User: The target is a tetratricopeptide repeat protein from Microseira wollei.

Target sequence: MKKSQKSKGKKEINVGGSSVQSLLKKAVEQHESGKLYPAETLYKQVVKIQPNHLNANVALAEILQAENKLDEAIEAYKKVLKLQPNNQIAVVALNNLGNAFKEKGKLDEAVEYYQQALKIKPDADVYNNLATTLS

Starting nanobody: QVQLVESGGGLVQPGGSLRLSCAASRSILLRLYSGWYRQAPGKERESVASHRLFGGTNYADSVKGRFTISRDNAKNTVYLQMNSLKPEDTAVYYCTTRGLRGDPPSWGQGTQVTVSS

Computed backbone of the complex, before any changes:
């Protein structure tokens, strides 16, 4: 029984990536159960340990935006974009940045973010968001 | 509004296989979450399989090792490969996708899977 190796890799309270994985699992469970405030707290703990943790920053940005904490969500999406600048993750982050700036009434910045998303990958939903912002 | 149409269900013998498809009416590129749920008569809807873009896949214990979720963004389609089917898998199967957290999931009419001798 190789429990010691699993425990070694999972002895993870704040000393390395393995402790983060346990926190992240709990955060996801709370998030999928609709318990947004416990999930947010756990994702913030992950980000405190690993500030550039991709999954935690994405999930946190989504929760913050749903709570209408737009400035915090924007900062979290900007971190995501720095980590993943040119793939599907970037398209999601740029679109959601556009949405957040649109909600703040900053329409020129929203347009710029939607256009950046479209340069990476054309997408009908992003085109619709751009179009509604331009009118 | 995303409309989801499930297909691929049917009547199958125990031990058989089915592949379910879930065609979305719009792009799923921005959808970070895809999932399959099932509902047997008189029971609550339960999660069967889920996929998160950054968090991998999760399966209900009752289907682990037998079912596989996948997706094809270019076809706007989510799949559930179901192997080694059992009578307990008999249910209507529903798919869902989600974008930003605040949107409620869309549900289609579902596709019936019946596993019977």
């Amino acid at each position: 029984m190789k429990k010691s190796q699993k425990s070694k890799g999972k002895k993870e309270i704040n000393v390395g990536g393995s402790s983060v994985q346990s926190l992240l699992k709990k955060a996801v469970e709370q998030h999928e159960s609709g318990k947004l405030y416990p999930a947010e707290t756990l994702y913030k703990q992950v980000v405190k340990i690993q500030p550039n943790h991709l999954n935690a920053n994405v999930a946190l940005a989504e929760i913050l935006q749903a709570e209408n904490k737009l400035d915090e969500a924007i900062e979290a999406y900007k971190k995501v974009l720095k980590l993943q600048p040119n793939n599907q993750i970037a398209v999601v982050a740029l679109n959601n940045l556009g949405n957040a700036f649109k909600e703040k009434g900053k329409l020129d910045e929203a347009v710029e973010y939607y256009q950046q998303a479209l340069k990476i990958k054309p997408d009908a939903d992003v085109y619709n968001n751009l179009a509604t912002t331009l009118s | 509004q995303v409309q989801l149409v499930e297909s691929g269900g049917g009547l199958v013998q125990p031990g058989g296989s089915l592949r379910l498809s879930c065609a979305a009416s719009r792009s799923i590129l921005l959808r970070l979450y895809s999932g399959w749920y099932r509902q047997a008569p008189g029971k609550e809807r339960e999660s069967v399989a889920s996929h998160r873009l950054f968090g991998g896949t999760n399966y209900a214990d009752s289907v682990k090792g037998r079912f596989t979720i996948s997706r094809d963004n270019a076809k706007n389609t989510v799949y559930l490969q179901m192997n080694s089917l059992k009578p307990e898998d008999t249910a209507v199967y529903y798919c869902t996708t989600r974008g930003l957290r605040g949107d409620p999931p869309s549900w289609g009419q579902g596709t019936q899977v019946t596993v019977s001798s």

Reply: All structures and changes in binding here are computed predictions, with nothing measured.

User: Numbering each chain sequentially, what does L100G do? The binder's L100, in CDR3, rests against the target's E62.

Reply: It is predicted to be neutral, so the starting design remains the running best. Glycine only grazes E62, while the binder's L53 picks up the target's I89. The leucine's contact probably contributes little.

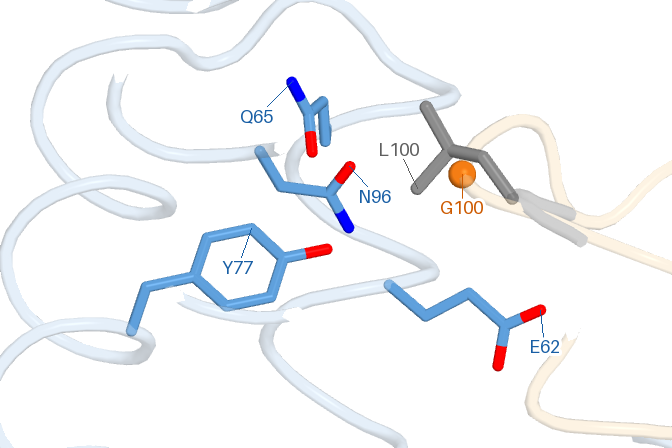
L100G near the target's E62 and Q65, with old side chains gray, new ones orange and target residues blue. Only one of the repeated predictions is pictured each time, with dashes for its possible hydrogen bonds; only those that persist from model to model count as bonds in the text.

User: What about R31L+R101K? R31 in CDR1 has no consistent partner, and R101 in CDR3 just brushes the target's A66.

Reply: This mutant ranks worse and is dropped. It has no reliable modelled pose, so contacts cannot explain the loss or assign it to either edit.

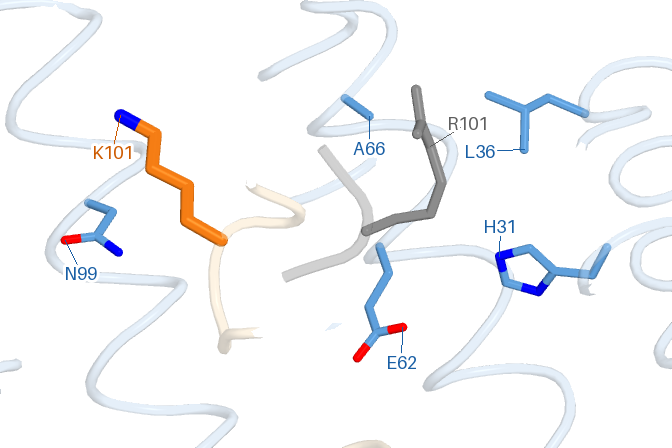
R101K, overlaid on the earlier pose, near the target's E62 and A66.

User: And L29Y? This CDR1 leucine lies against the target's Q88, K121 and D123, with a backbone hydrogen bond to Q88.

Reply: Predicted affinity is higher, making this the running best. Tyrosine keeps the bond and the packing on Q88 and K121, and trades D123 for the target's V91. The binder's L53 also meets the target's I89. The broad ring probably covers this partly nonpolar patch more fully.

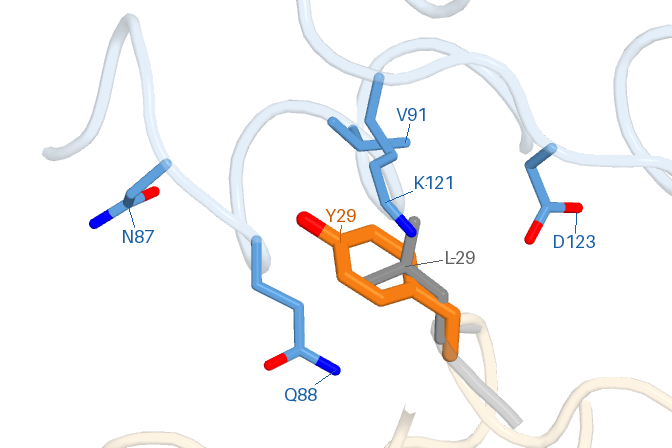
L29Y among the target's Q88, V91 and K121.

User: Suppose that tyrosine, on the target's Q88, V91 and K121, is changed by Y29N?

Reply: The edit is predicted to weaken binding, and Y29 stays. Asparagine hardly reaches K121, and the pose shifts. The binder's S27 loses its hydrogen bond to the target's D123, and the binder's L30 leaves V92 and N95. The binder's L100 gains the target's V92, N95 and D125, evidently without compensating. A small polar residue seems unable to anchor CDR1 here.

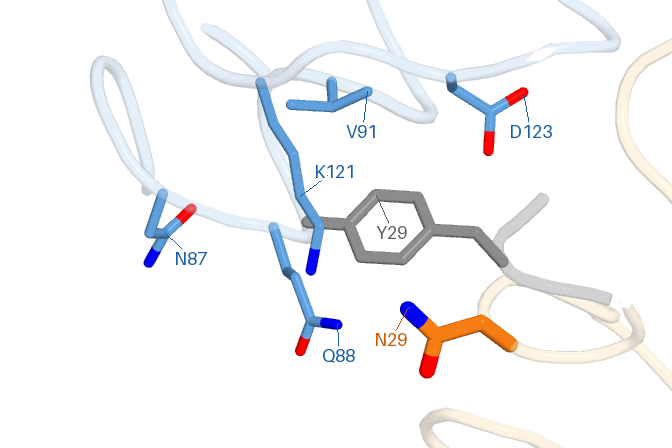
Y29N beside the target's Q88, V91 and K121.

User: How does Y29F+F54L fare? Y29 has those same partners, and F54 in CDR2 skims the target's L54, N55 and I89.

Reply: It is predicted to bind worse and is set aside. Phenylalanine keeps tyrosine's contacts, and the new leucine meets the target's L54 and I89, with a backbone hydrogen bond to N55. Those contacts don't explain the decline, and the missing hydroxyl cannot be blamed separately from F54L.

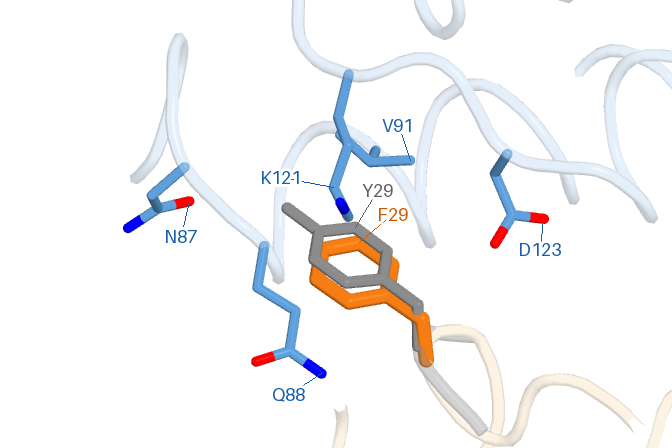
Y29F beside the target's Q88, V91 and K121.

User: What happens with R26Y+Y29H+L100F? R26 in CDR1 forms a salt bridge with the target's D125, Y29 covers Q88, V91 and K121, and L100 now lies on N96.

Reply: Predicted affinity is far lower, so the running best stands. No dependable pose emerges. Removing the charge that pairs with D125 could contribute, but the effects of these edits cannot be separated.

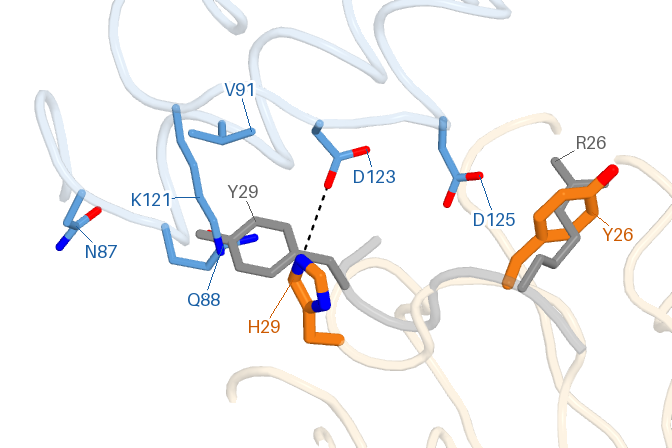
Y29H and R26Y near the target's Q88, K121 and D125.

User: And F54M alone, where the phenylalanine lightly touches the target's L54, N55 and I89?

Reply: It ranks about the same, and F54 is retained. The flexible methionine settles against all of those residues and the target's V58. More packing here apparently need not improve predicted binding.

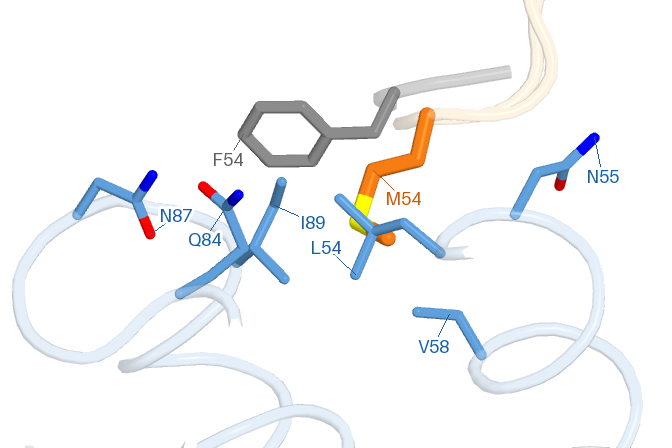
F54M near the target's L54, N55, V58 and I89.

User: G102 in CDR3 grazes the target's A66. What does G102N do?

Reply: Predicted binding is essentially unchanged, and the edit is not kept. Asparagine finds no lasting partner, and the binder's L53 loses the target's I89. Position 102 seems peripheral.

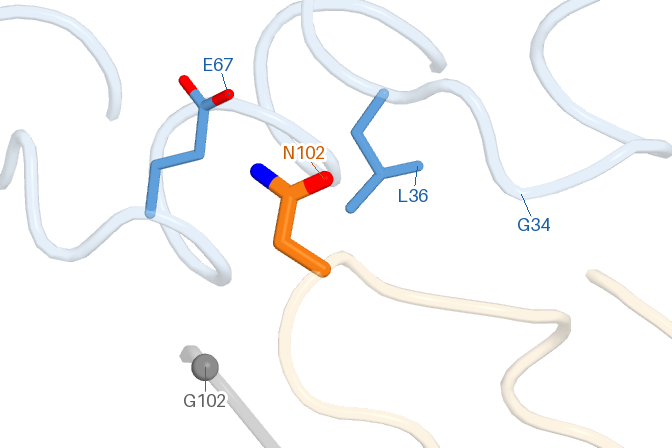
G102N, with the earlier binder overlaid on the new pose, near the target's G34, L36 and E67.

User: How about L53N? This CDR2 leucine sits against the target's Q88 and I89.

Reply: The edit is predicted to be neutral, so the running best holds. Asparagine gives up I89 but both touches Q88 and hydrogen-bonds to it, while the binder's L32 switches from the target's E62 to Q88. The gains and losses may cancel.

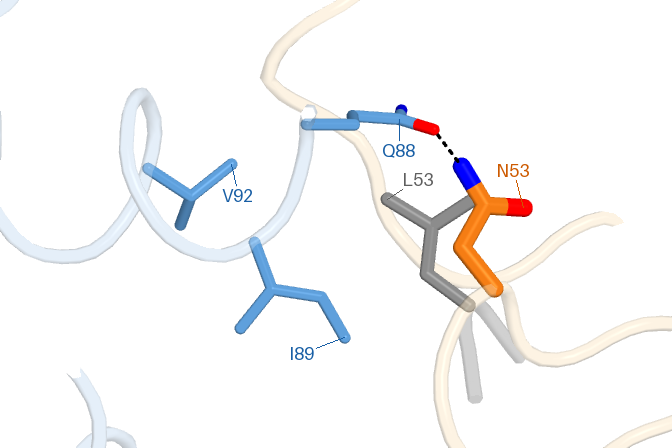
L53N beside the target's Q88 and I89.

User: And G55S, at a CDR2 glycine that only brushes the target's N55?

Reply: The ranking hardly moves, and glycine stays. Serine touches N55 just as faintly, and is probably too short to add useful packing.

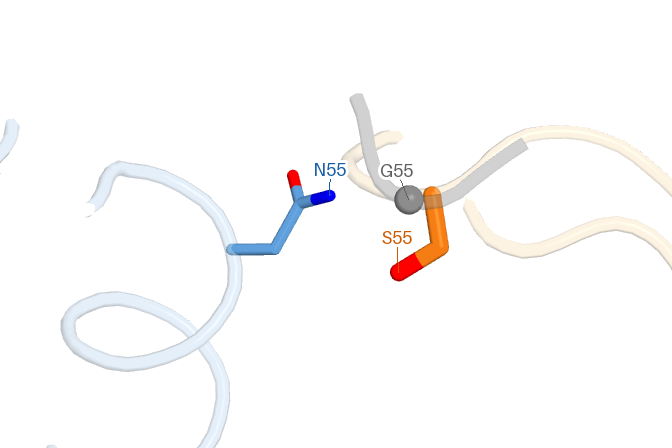
G55S next to the target's N55.

User: What does L53V do to the leucine that contacts the target's Q88 and I89?

Reply: It is predicted to be beneficial and becomes the running best. Valine keeps only Q88, and the binder's L32 loses the target's E62, so the contacts don't account for the gain. A compact, beta-branched side chain might suit the loop's shape better than leucine or asparagine.

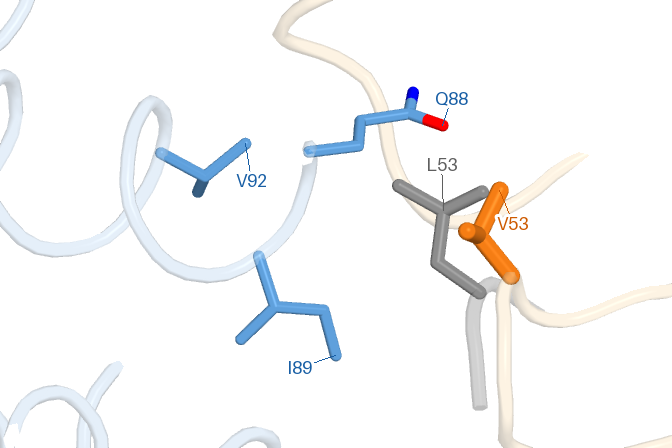
L53V beside the target's Q88 and I89.

User: What about L30A+R52Y? L30 in CDR1 nestles against the target's V92, N95 and V126, while R52 in CDR2 here only skims H31 and A59.

Reply: The mutant ranks far worse and is discarded. Alanine contacts only the target's V91, and the new tyrosine lies on N55. The binder's Y29 gains the target's N87 and a hydrogen bond to the Q88 backbone, but the binder's S27 and L100 lose D123 and E62, respectively. Uncovering the valine patch is a plausible cause, though R52Y may share responsibility.

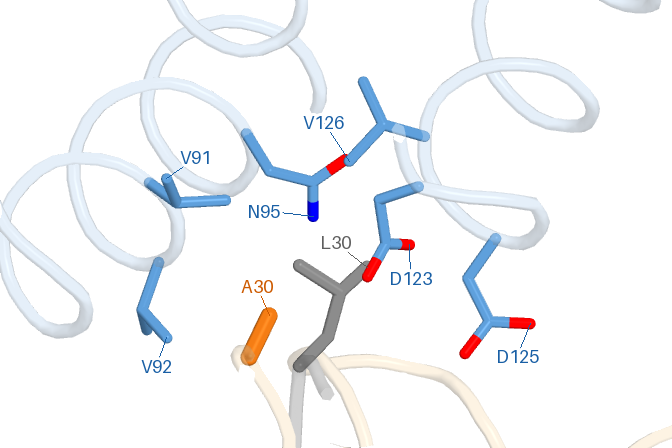
L30A near the target's V91, V92, N95 and V126.

User: And N58R+R101P? N58 in CDR2 grazes the target's V28, and R101 now has a salt bridge with the target's E103.

Reply: The pair is predicted to strengthen binding, and both edits enter the running best. R58 forms a salt bridge with the target's E32, while P101 gives up E103 to lie against E62, Q65, A66 and N96. The binder's R98 gains the target's H31, and the binder's L100 leaves E62. The new charge pair, a stiffer CDR3 or both could be responsible.

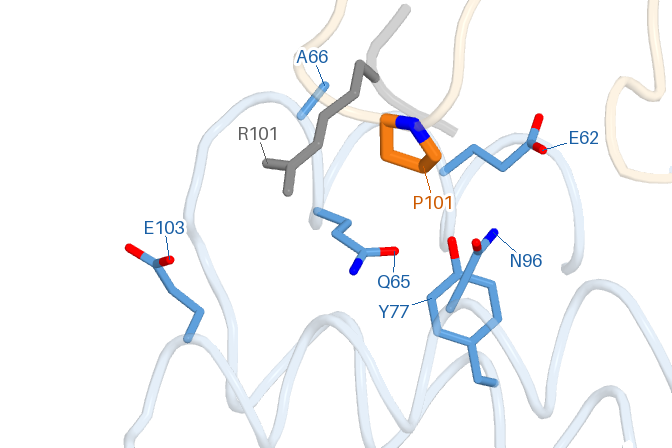
R101P among the target's E62, Q65, A66 and N96.

User: How does S50H+G55L+G56S do in CDR2? S50 hydrogen-bonds to the target's E32, G55 brushes N55, and G56 has no regular partner.

Reply: It is predicted to bind better and takes over as the running best. Histidine rests on E32, leucine covers the target's L54, N55, V58 and I89, and serine just reaches N55.

Elsewhere, the binder's L30 gains the target's D125, and the binder's L32 gains Q88. The binder's R52 exchanges a salt bridge with the target's E32 for a hydrogen bond to N55, while the binder's Y33 and R98 lose E32 and H31, respectively. Leucine plausibly fills a hydrophobic patch that glycine and serine leave open, but no mutant tests it alone.

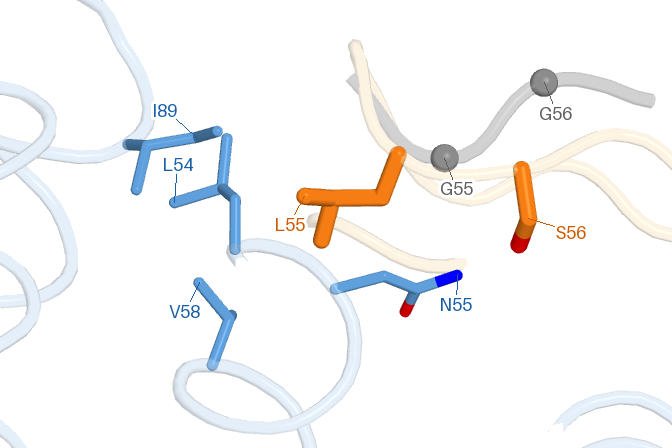
G55L and G56S near the target's L54, N55, V58 and I89.

User: G99 in CDR3 lightly touches the target's E62. What is the effect of G99N?

Reply: The edit is predicted to be deleterious, so G99 remains. Asparagine makes the same faint contact, which leaves the loss unexplained. The loop may rely on glycine's backbone freedom.

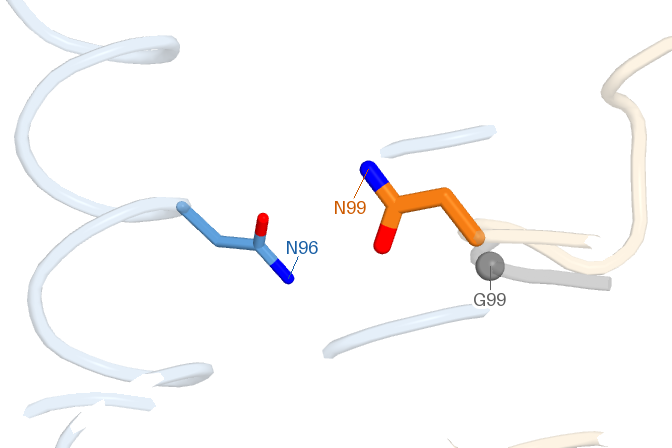
G99N near the target's N96.

User: And L32A? The binder's L32, in CDR1, presses against the target's Q88 and V92.

Reply: Predicted affinity is much lower, and the leucine is kept. Alanine holds no stable contact. The binder's R52 also loses the target's N55 and A59, and the binder's L55 loses the target's L54. Leucine's bulk probably both covers V92 and helps seat CDR2.

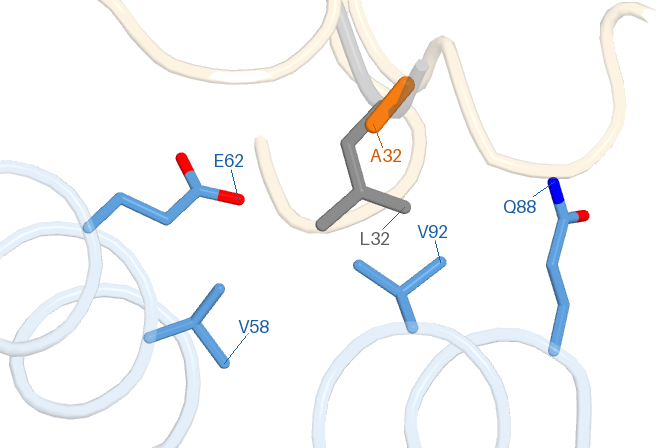
L32A near the target's Q88 and V92.

User: Which design is best overall?

Reply: The one carrying L29Y+S50H+L53V+G55L+G56S+N58R+R101P. It ranks far better than the start, and its interface is predicted with confidence.

Final sequence: QVQLVESGGGLVQPGGSLRLSCAASRSIYLRLYSGWYRQAPGKERESVAHHRVFLSTRYADSVKGRFTISRDNAKNTVYLQMNSLKPEDTAVYYCTTRGLPGDPPSWGQGTQVTVSS

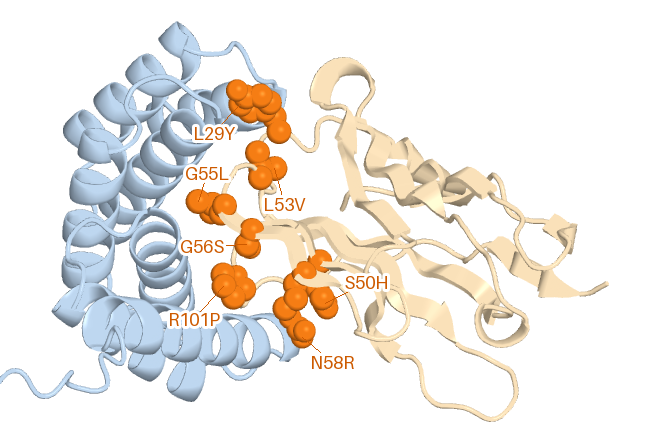
The final complex, with the target pale blue, the binder pale orange and the side chains that differ from the start as orange spheres.

User: What does this target want from a binder?

Reply: The predictions favor large nonpolar or aromatic CDR1 side chains on the target's surface around Q88, V91 and V92. Single edits support tyrosine at binder position 29 and leucine at 32, with less direct evidence for leucine at 30. In CDR2, valine is favored at 53, beside the target's Q88.

Combined edits suggest leucine at 55 over the target's L54, V58 and I89, arginine at 58 facing E32, and proline at 101 against the helix bearing E62. Polar contacts surround this packing in the final model: the binder's R26 and R52 form salt bridges with the target's D125 and E62, and the binder's S27 and framework N73 hydrogen-bond to D123 and Q88.

Binder positions 54, 100 and 102 each tolerate the single edit tried, without predicted gain. The predictions argue against shrinking the side chains at 29 or 32 and against asparagine in place of G99. More tentatively, because those edits come in combinations, they discourage trimming L30 or removing the arginines at 26 and 52.